# Editing a helical minibinder against a DUF1016 domain

A phenylalanine at the end of a target helix, with a second phenylalanine right beside it, gives this binding site its aromatic character. The target is a DUF1016 N-terminal domain-containing protein from Prevotellaceae, and an 80-residue minibinder meets it with two helices. Every structure and outcome here is a computer prediction, not a measurement.

Target sequence: MSRQSLIQDLRQIIEQARVRVTATANYAQTMMYWHIGERINREVHDSQRAEYGKQIVSQVATQLQEEYGKKGFETRSIRRMMQFANFFADEQIVAQAARKLSWSHFIEVLPLKDDLQREFYITTEGDG

Starting binder: LEDFDFDFDIDGDGSPRELQRRLREGQMRFVDWLEDYFEERDETDDEEARRRLDRRFRRAQRRFRRFLRLIYRIVREQNQ

Here is the predicted structure of the unmutated complex.
């Protein structure tokens, strides 16, 4: 009777599923942050008003904190999401990277006092 | 781990399509480099070797930022 072989097989099934759930959640969170940053960057760019970006970031942070809680939606976090989408402008490439790199890794790459924040916006929608 | 080496060569026309292609290429190379960097950093416990990796990372980050700023400047000037 190979009960230990059965238990080992079941252990592998459980652990692999748990790893996949965690990785899927991390990927989804990273891509949510990218899309939030990209959408706000596009809003600021379309307004063509330099001072609008400072106002909209604060307003968005307040509203999202009221609806979803303060954790993750502080003004600083929103600015990092915007920097993230500016620094990694191509969605397909960032999605590929997010399968291997965590949000913590991406934060290490982003400059904390980046002058690219509102001045830099490149769309990838026109890739023909 | 190789040094991040990206040859920013816009053949002088700087068309929107060429700029997007160069942007995608540069981002892909930088992401590929980052994956290798973080893997090697996780495998390195020697303090001197880690400091060398950090210097290479900062250099790579500066090169990619410079590349982005150049593309952004060209795009902005074309849209004026």
């Amino acid at each position: 009777m190979s009960r230990q072989s059965l238990i080992q097989d079941l252990r592998q099934i459980i652990e692999q599923a748990r790893v996949r759930v965690t990785a899927t959640a991390n990927y989804a969170q990273t891509m949510m942050y990218w899309h939030i940053g990209e959408r706000i960057n596009r809003e600021v760019h379309d307004s063509q008003r330099a001072e609008y970006g400072k106002q909209i970031v604060s307003q968005v942070a307040t509203q999202l904190q009221e609806e979803y809680g303060k954790k993750g939606f502080e003004t600083r976090s929103i600015r990092r999401m915007m920097q993230f989408a500016n620094f990694f402008a191509d969605e397909q490439i960032v999605a590929q990277a997010a399968r291997k790199l965590s949000w913590s890794h991406f934060i290490e790459v982003l400059p904390l006092k980046d002058d690219l924040q509102r001045e830099f916006y490149i769309t990838t929608e026109g890739d023909g | 781990l190789e040094d991040f080496d990206f040859d920013f060569d816009i053949d002088g026309d700087g068309s929107p399509r060429e700029l997007q292609r160069r942007l995608r290429e540069g981002q892909m190379r930088f992401v590929d480099w980052l994956e290798d960097y973080f893997e090697e950093r996780d495998e390195t416990d020697d303090e001197e070797a880690r400091r060398r990796l950090d210097r290479r990372f900062r250099r790579a980050q500066r090169r990619f930022r410079r590349f982005l700023r150049l593309i952004y400047r060209i795009v902005r000037e074309q849209n004026q």

That aromatic pair is the target's Phe87 and Phe88. Each step edits the best design so far and is compared with it.

## Step 1: Glu35Phe

Glu35Phe, in the binder's first helix, is predicted to improve binding and is kept. The glutamate lay against target Lys100 and Leu101; the ring retains both and reaches Ala97. A hydrophobic side chain probably suits this largely nonpolar patch better than a charged one.

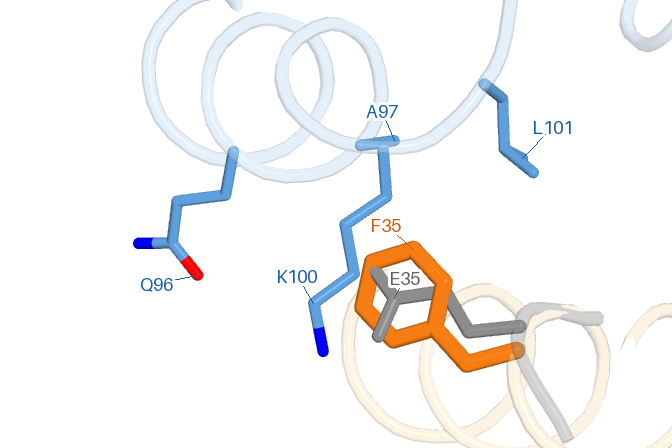
Glu35Phe near target Ala97, Lys100 and Leu101, with the old side chain gray, the new one orange and target residues blue. These views use one predicted model apiece and draw its polar contacts as dashes; a bond that most other predictions lack is treated as absent in the text.

## Step 2: Gln20Arg

Gln20Arg, in the first helix, is predicted to be harmless but no real help, so it is set aside. The side chain trades target Thr124 for Phe120, apparently an even exchange.

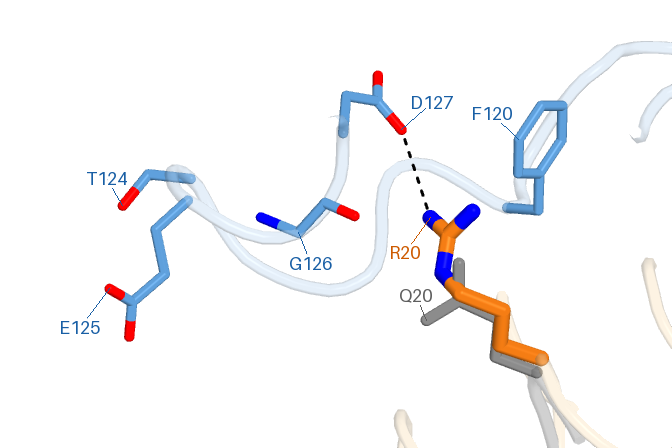
Gln20Arg with target Phe120, Thr124 and Asp127.

## Step 3: Gln27Leu and Asn79Pro

Gln27Leu and Asn79Pro are predicted to impair binding severely and are dropped. The binder can no longer be placed reliably. First-helix Gln27 hydrogen-bonded to the backbone of target Ala89 and Asp90, which leucine's side chain cannot do. Asn79 only grazed the target, but proline could disturb the second helix's end, so either edit may contribute.

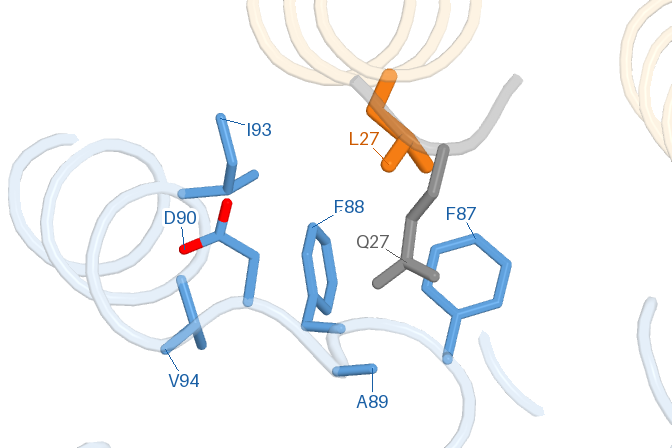
Gln27Leu with target Phe88, Ala89, Asp90 and Ile93.

## Step 4: Pro16Leu

Pro16Leu is predicted to be harmful and is discarded. The proline only brushed target Phe120 and Thr123, and leucine finds no lasting partner. Farther away, binder Gln61 and Tyr72 lose some packing, suggesting that proline helps set the first helix's position and thus the overall fit.

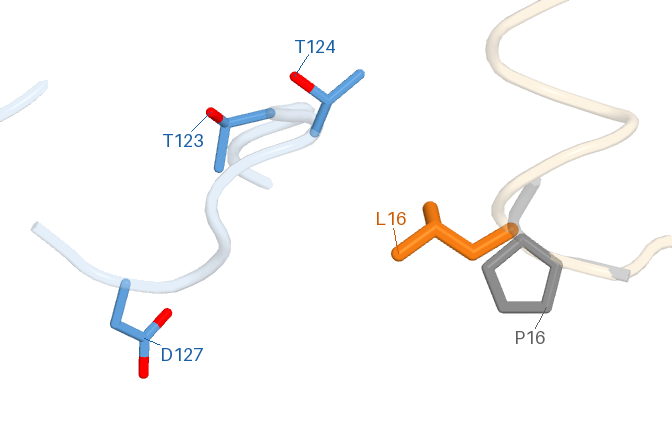
Pro16Leu with target Thr123, Thr124 and Asp127.

## Step 5: Leu19Asn and Gln61Asp

Together, Leu19Asn and Gln61Asp are predicted to impair binding, and neither is kept. First-helix Leu19 rested on target Phe120, while second-helix Gln61 hydrogen-bonded to the target's Val109 backbone and touched Pro111. Neither replacement holds a contact, and the binder shifts. Asparagine is a poor hydrophobic substitute and aspartate cannot donate a hydrogen bond, so both are plausible causes.

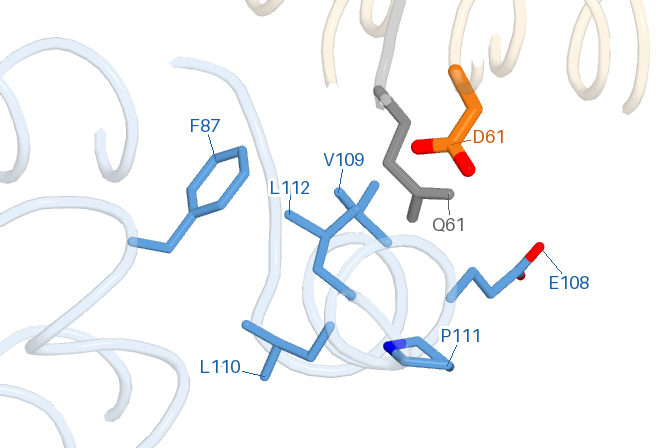
Gln61Asp with target Phe87, Val109 and Pro111.

## Step 6: Gln20Arg and Met28Arg

Pairing Gln20Arg with Met28Arg in the first helix is predicted to be helpful, and both carry forward. Arg20 gives up target Thr124 without settling elsewhere. Arg28 preserves methionine's packing against target Ile93 and adds a hydrogen bond to Gln96. Since Gln20Arg alone changed little, the gain probably comes from Arg28, whose long stem can pack while its tip bonds.

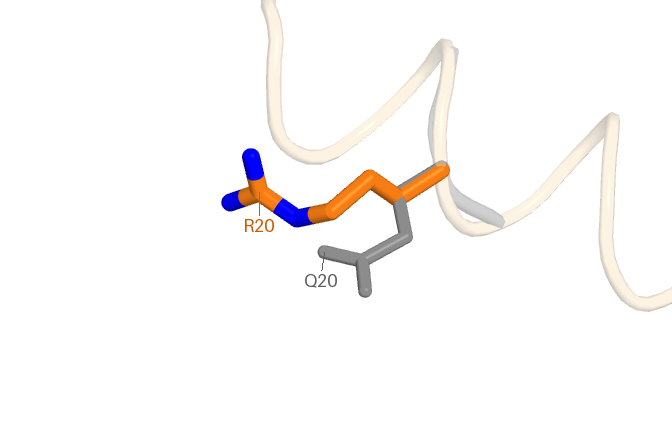
Gln20Arg, with the old binder laid onto the new pose and no target residue near enough to draw.

## Step 7: Gln61Arg

Gln61Arg leaves predicted binding about the same and is not adopted. Glutamine bonded to the backbone of target Val109; arginine extends this to Glu108 and Leu110 and lies against Phe87 and Pro111. The richer contacts do not explain the flat result.

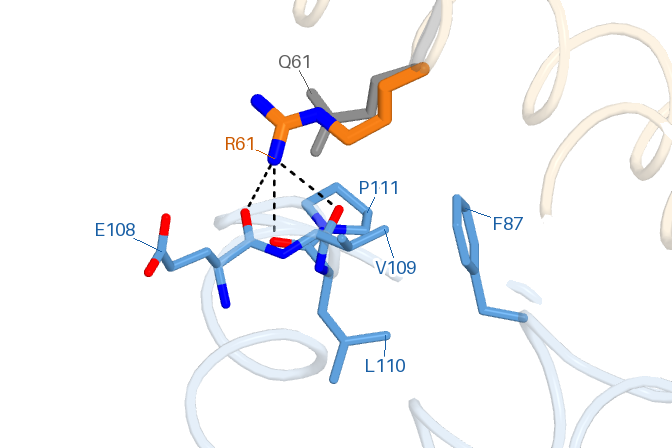
Gln61Arg with target Phe87 and Glu108 through Pro111, the old binder overlaid on the new pose.

## Step 8: Glu47Pro and Gln61Arg

Glu47Pro with Gln61Arg is predicted to be merely harmless, so the best design so far stands. Position 47, in the second helix, has no stable target contact as either residue. Arg61 keeps the bond to target Val109 and again adds packing against Phe87 and Pro111 without evident benefit.

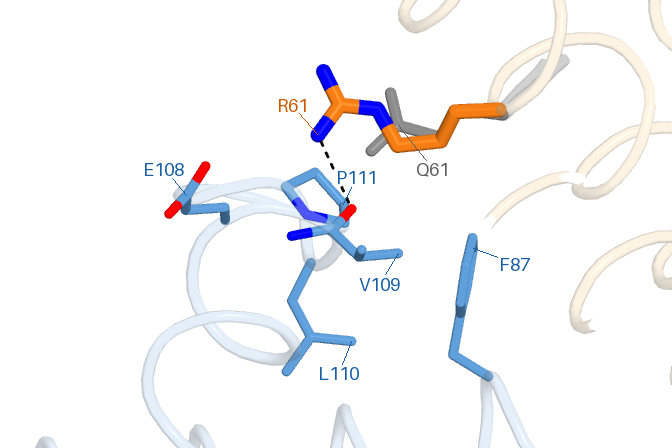
Gln61Arg with target Phe87, Val109 and Pro111.

## Step 9: Gln61Arg, Phe64Tyr and Arg65Asp

The second-helix edits Gln61Arg, Phe64Tyr and Arg65Asp are predicted to improve binding, and all are kept. Arg61 bonds to the target backbone from Glu108 to Leu110. Tyr64 retains the ring contact with target Phe87 and adds a hydrogen bond to its backbone, while Asp65 touches Phe87 as arginine did. The new hydroxyl is an appealing explanation, but the charge reversal or cooperation with Arg61 could also matter.

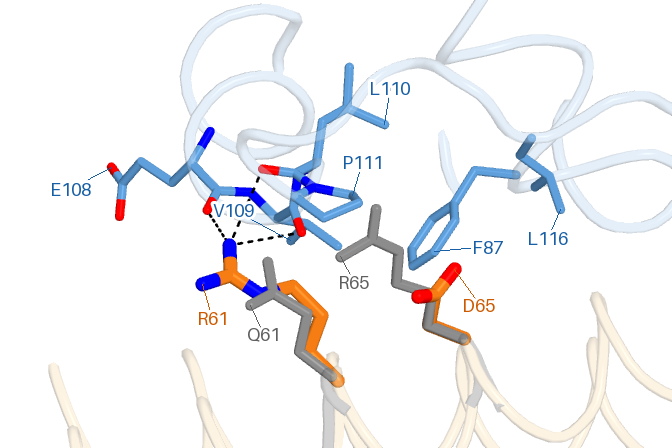
Gln61Arg and Arg65Asp with target Phe87, Glu108 through Pro111 and Leu116, the old binder overlaid on the new pose.

## Step 10: Tyr64Ile, Arg69Met and Ile71Met

Tyr64Ile, Arg69Met and Ile71Met, also in the second helix, are predicted to be very harmful and are dropped. Ile64 still touches target Phe87 but cannot bond to its backbone. Met69 exchanges a salt bridge with target Asp115 and packing against Leu116 for contact with Gln117. Position 71 loses target Phe120. Any of these losses could contribute.

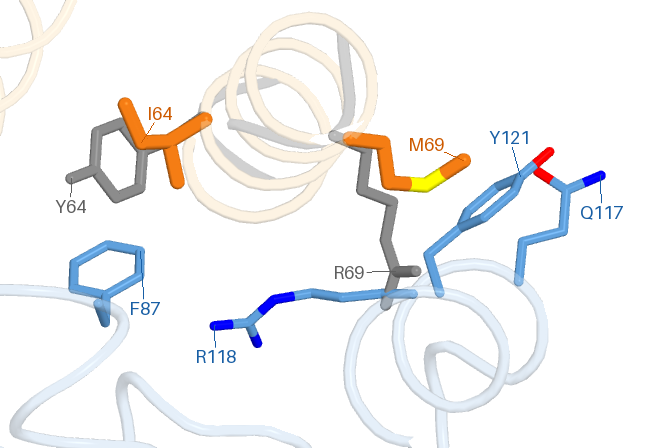
Arg69Met and Tyr64Ile with target Phe87, Gln117 and Arg118, the old binder overlaid on the new pose.

## Step 11: Phe38Tyr, Phe57Tyr and Leu68Phe

Combining Phe38Tyr, Phe57Tyr and Leu68Phe is predicted to impair binding greatly, so none stays. No dependable pose emerges, leaving only the old contacts as clues. First-helix Phe38 covered target Leu101, His105 and Val109; in the second helix, Phe57 met target Val109, and Leu68 met target Phe87 and Leu116. Added hydroxyls or bulk may fit these mostly nonpolar surfaces poorly.

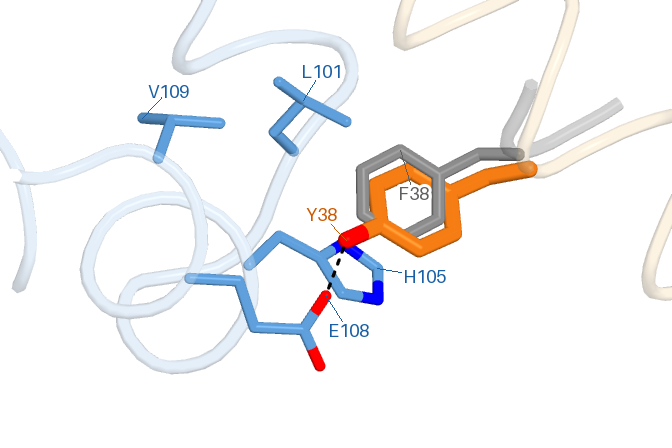
Phe38Tyr with target Leu101, His105, Glu108 and Val109.

## Step 12: Gly26Met, Phe35Arg and Arg61Tyr

Gly26Met, Phe35Arg and Arg61Tyr are predicted to be highly harmful and are rejected. The binder's placement becomes uncertain. First-helix Gly26 had no regular target partner. Arg35 puts charge where a ring covered target Ala97, Lys100 and Leu101, and Tyr61 is unlikely to reproduce arginine's backbone bonds. The effects cannot be separated.

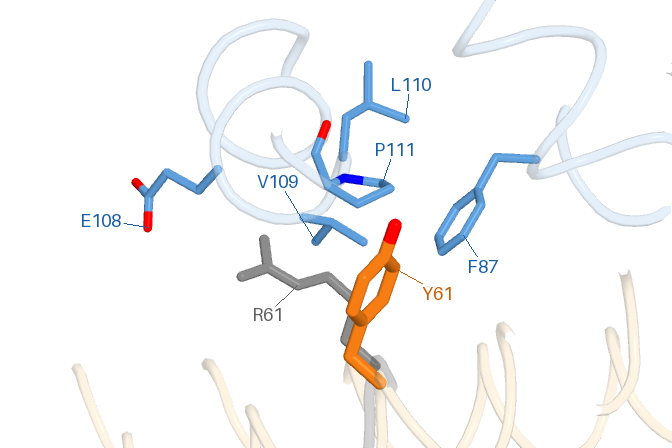
Arg61Tyr with target Phe87 and Glu108 through Pro111, the variant overlaid on the earlier pose.

## Step 13: Phe38Trp, Arg41Ser and Arg69Lys

Phe38Trp, Arg41Ser and Arg69Lys are predicted to impair binding sharply and are discarded. Without a trustworthy pose, explanations are tentative. Tryptophan may crowd the target around His105, serine cannot keep first-helix Arg41's salt bridge with target Glu108, and lysine, though still positive, may reach target Asp115 less well.

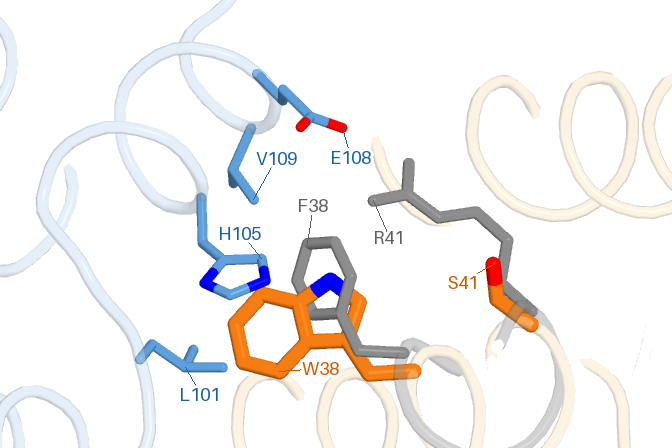
Phe38Trp and Arg41Ser with target Leu101, His105, Glu108 and Val109, the variant overlaid on the earlier pose.

## Step 14: Arg20Gln and Arg28Tyr

Arg20Gln with Arg28Tyr is predicted to be harmful and is not kept. Arg20 now lies against target Phe120 and Asp127, whereas glutamine returns to Thr124. Tyr28 only skims target Ile93, where arginine packed. Position 28 is the likelier cause, since glutamine and arginine were comparable at position 20, albeit in an earlier design.

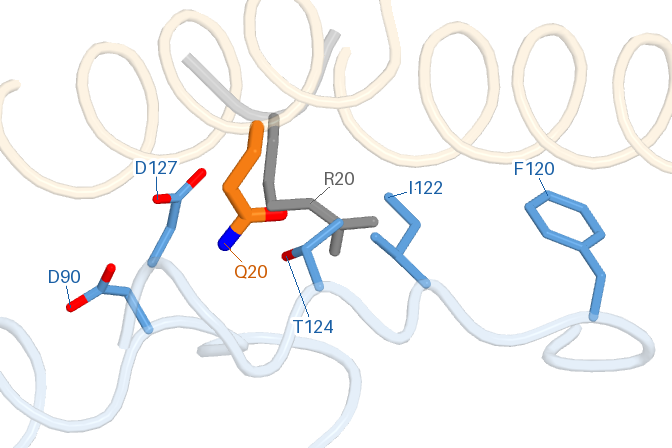
Arg20Gln with target Phe120, Thr124 and Asp127.

## Step 15: Phe30Tyr, Val31Leu and Arg61Lys

Phe30Tyr, Val31Leu and Arg61Lys are predicted to impair binding badly, and all are dropped. In the first helix, Tyr30 keeps target Phe88 but loses Val109. Leu31 retains valine's partners, yet binder Leu34 and Phe35 lose some packing, perhaps through crowding. Of arginine's backbone bonds, Lys61 preserves only that to target Glu108. Chemically conservative edits can evidently add up to a poor modelled fit.

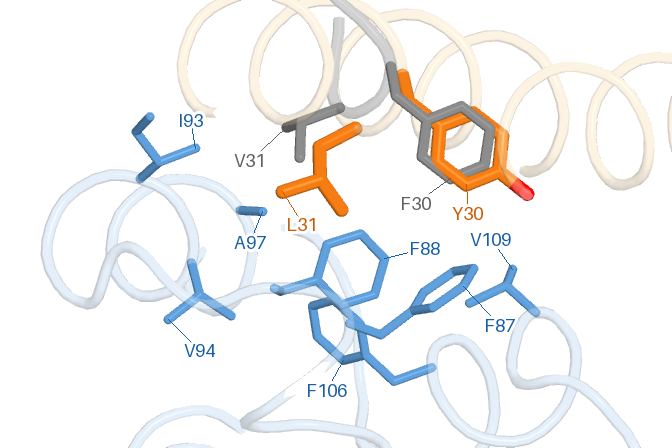
Val31Leu and Phe30Tyr with target Phe88, Ile93, Ala97 and Val109.

## Step 16: Leu23Val and Tyr72His

Leu23Val and Tyr72His are predicted to make little difference and are left out. First-helix position 23 moves from target Phe120 to Ile122 and Thr124. Second-helix His72 keeps target Phe120 but loses tyrosine's bond to the Asn86 backbone and its packing along Leu116 through Glu119. The contacts do not show why these losses are tolerated.

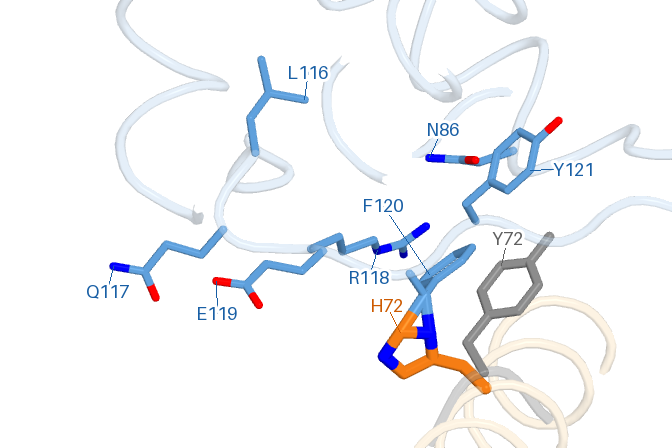
Tyr72His with target Asn86 and Leu116 through Tyr121.

## What this target wants from a binder

The overall best design comes from step 9 and carries Gln20Arg, Met28Arg, Glu35Phe, Gln61Arg, Phe64Tyr and Arg65Asp. It is predicted to bind far better than the start, with a confidently modelled interface.

Final binder: LEDFDFDFDIDGDGSPRELRRRLREGQRRFVDWLFDYFEERDETDDEEARRRLDRRFRRARRRYDRFLRLIYRIVREQNQ

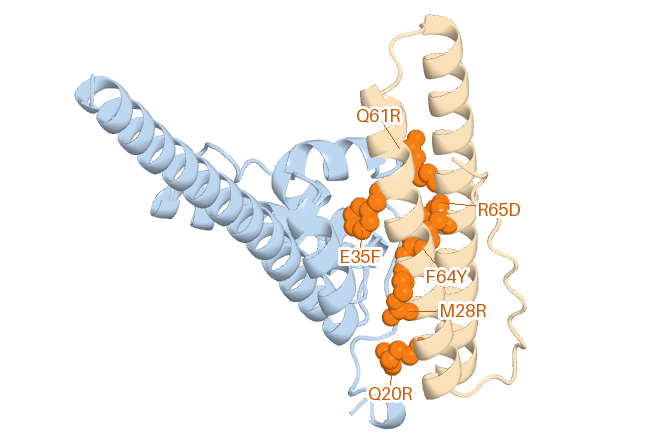
The final complex, with the target pale blue, the binder pale orange and side chains that differ from the start as orange spheres.

The predictions favor a hydrophobic binder face of Phe30, Val31, Leu34, Phe35, Phe38 and Phe57, covering target Phe88, Ile93, Ala97, Leu101 and Val109, with binder Leu68 against target Phe87. They also favor side chains that hydrogen-bond to the target backbone: glutamine at 27, arginine or glutamine at 61, and tyrosine at 64. Around these, the favored design has arginine at 28 against target Ile93, and arginines at 24, 41, 69 and 76 pairing with target Asp90, Glu108, Asp115 and Glu119, respectively. Binder positions 20, 23, 47 and 72 tolerate the replacements tried.

The predictions disfavor leucine in place of binder Pro16. They also disfavor adding hydroxyls, bulk or charge to the hydrophobic face, and giving up the backbone bonds at 27, 61 and 64 or the salt bridges at 41 and 69, though these warnings rest on edits made in combination.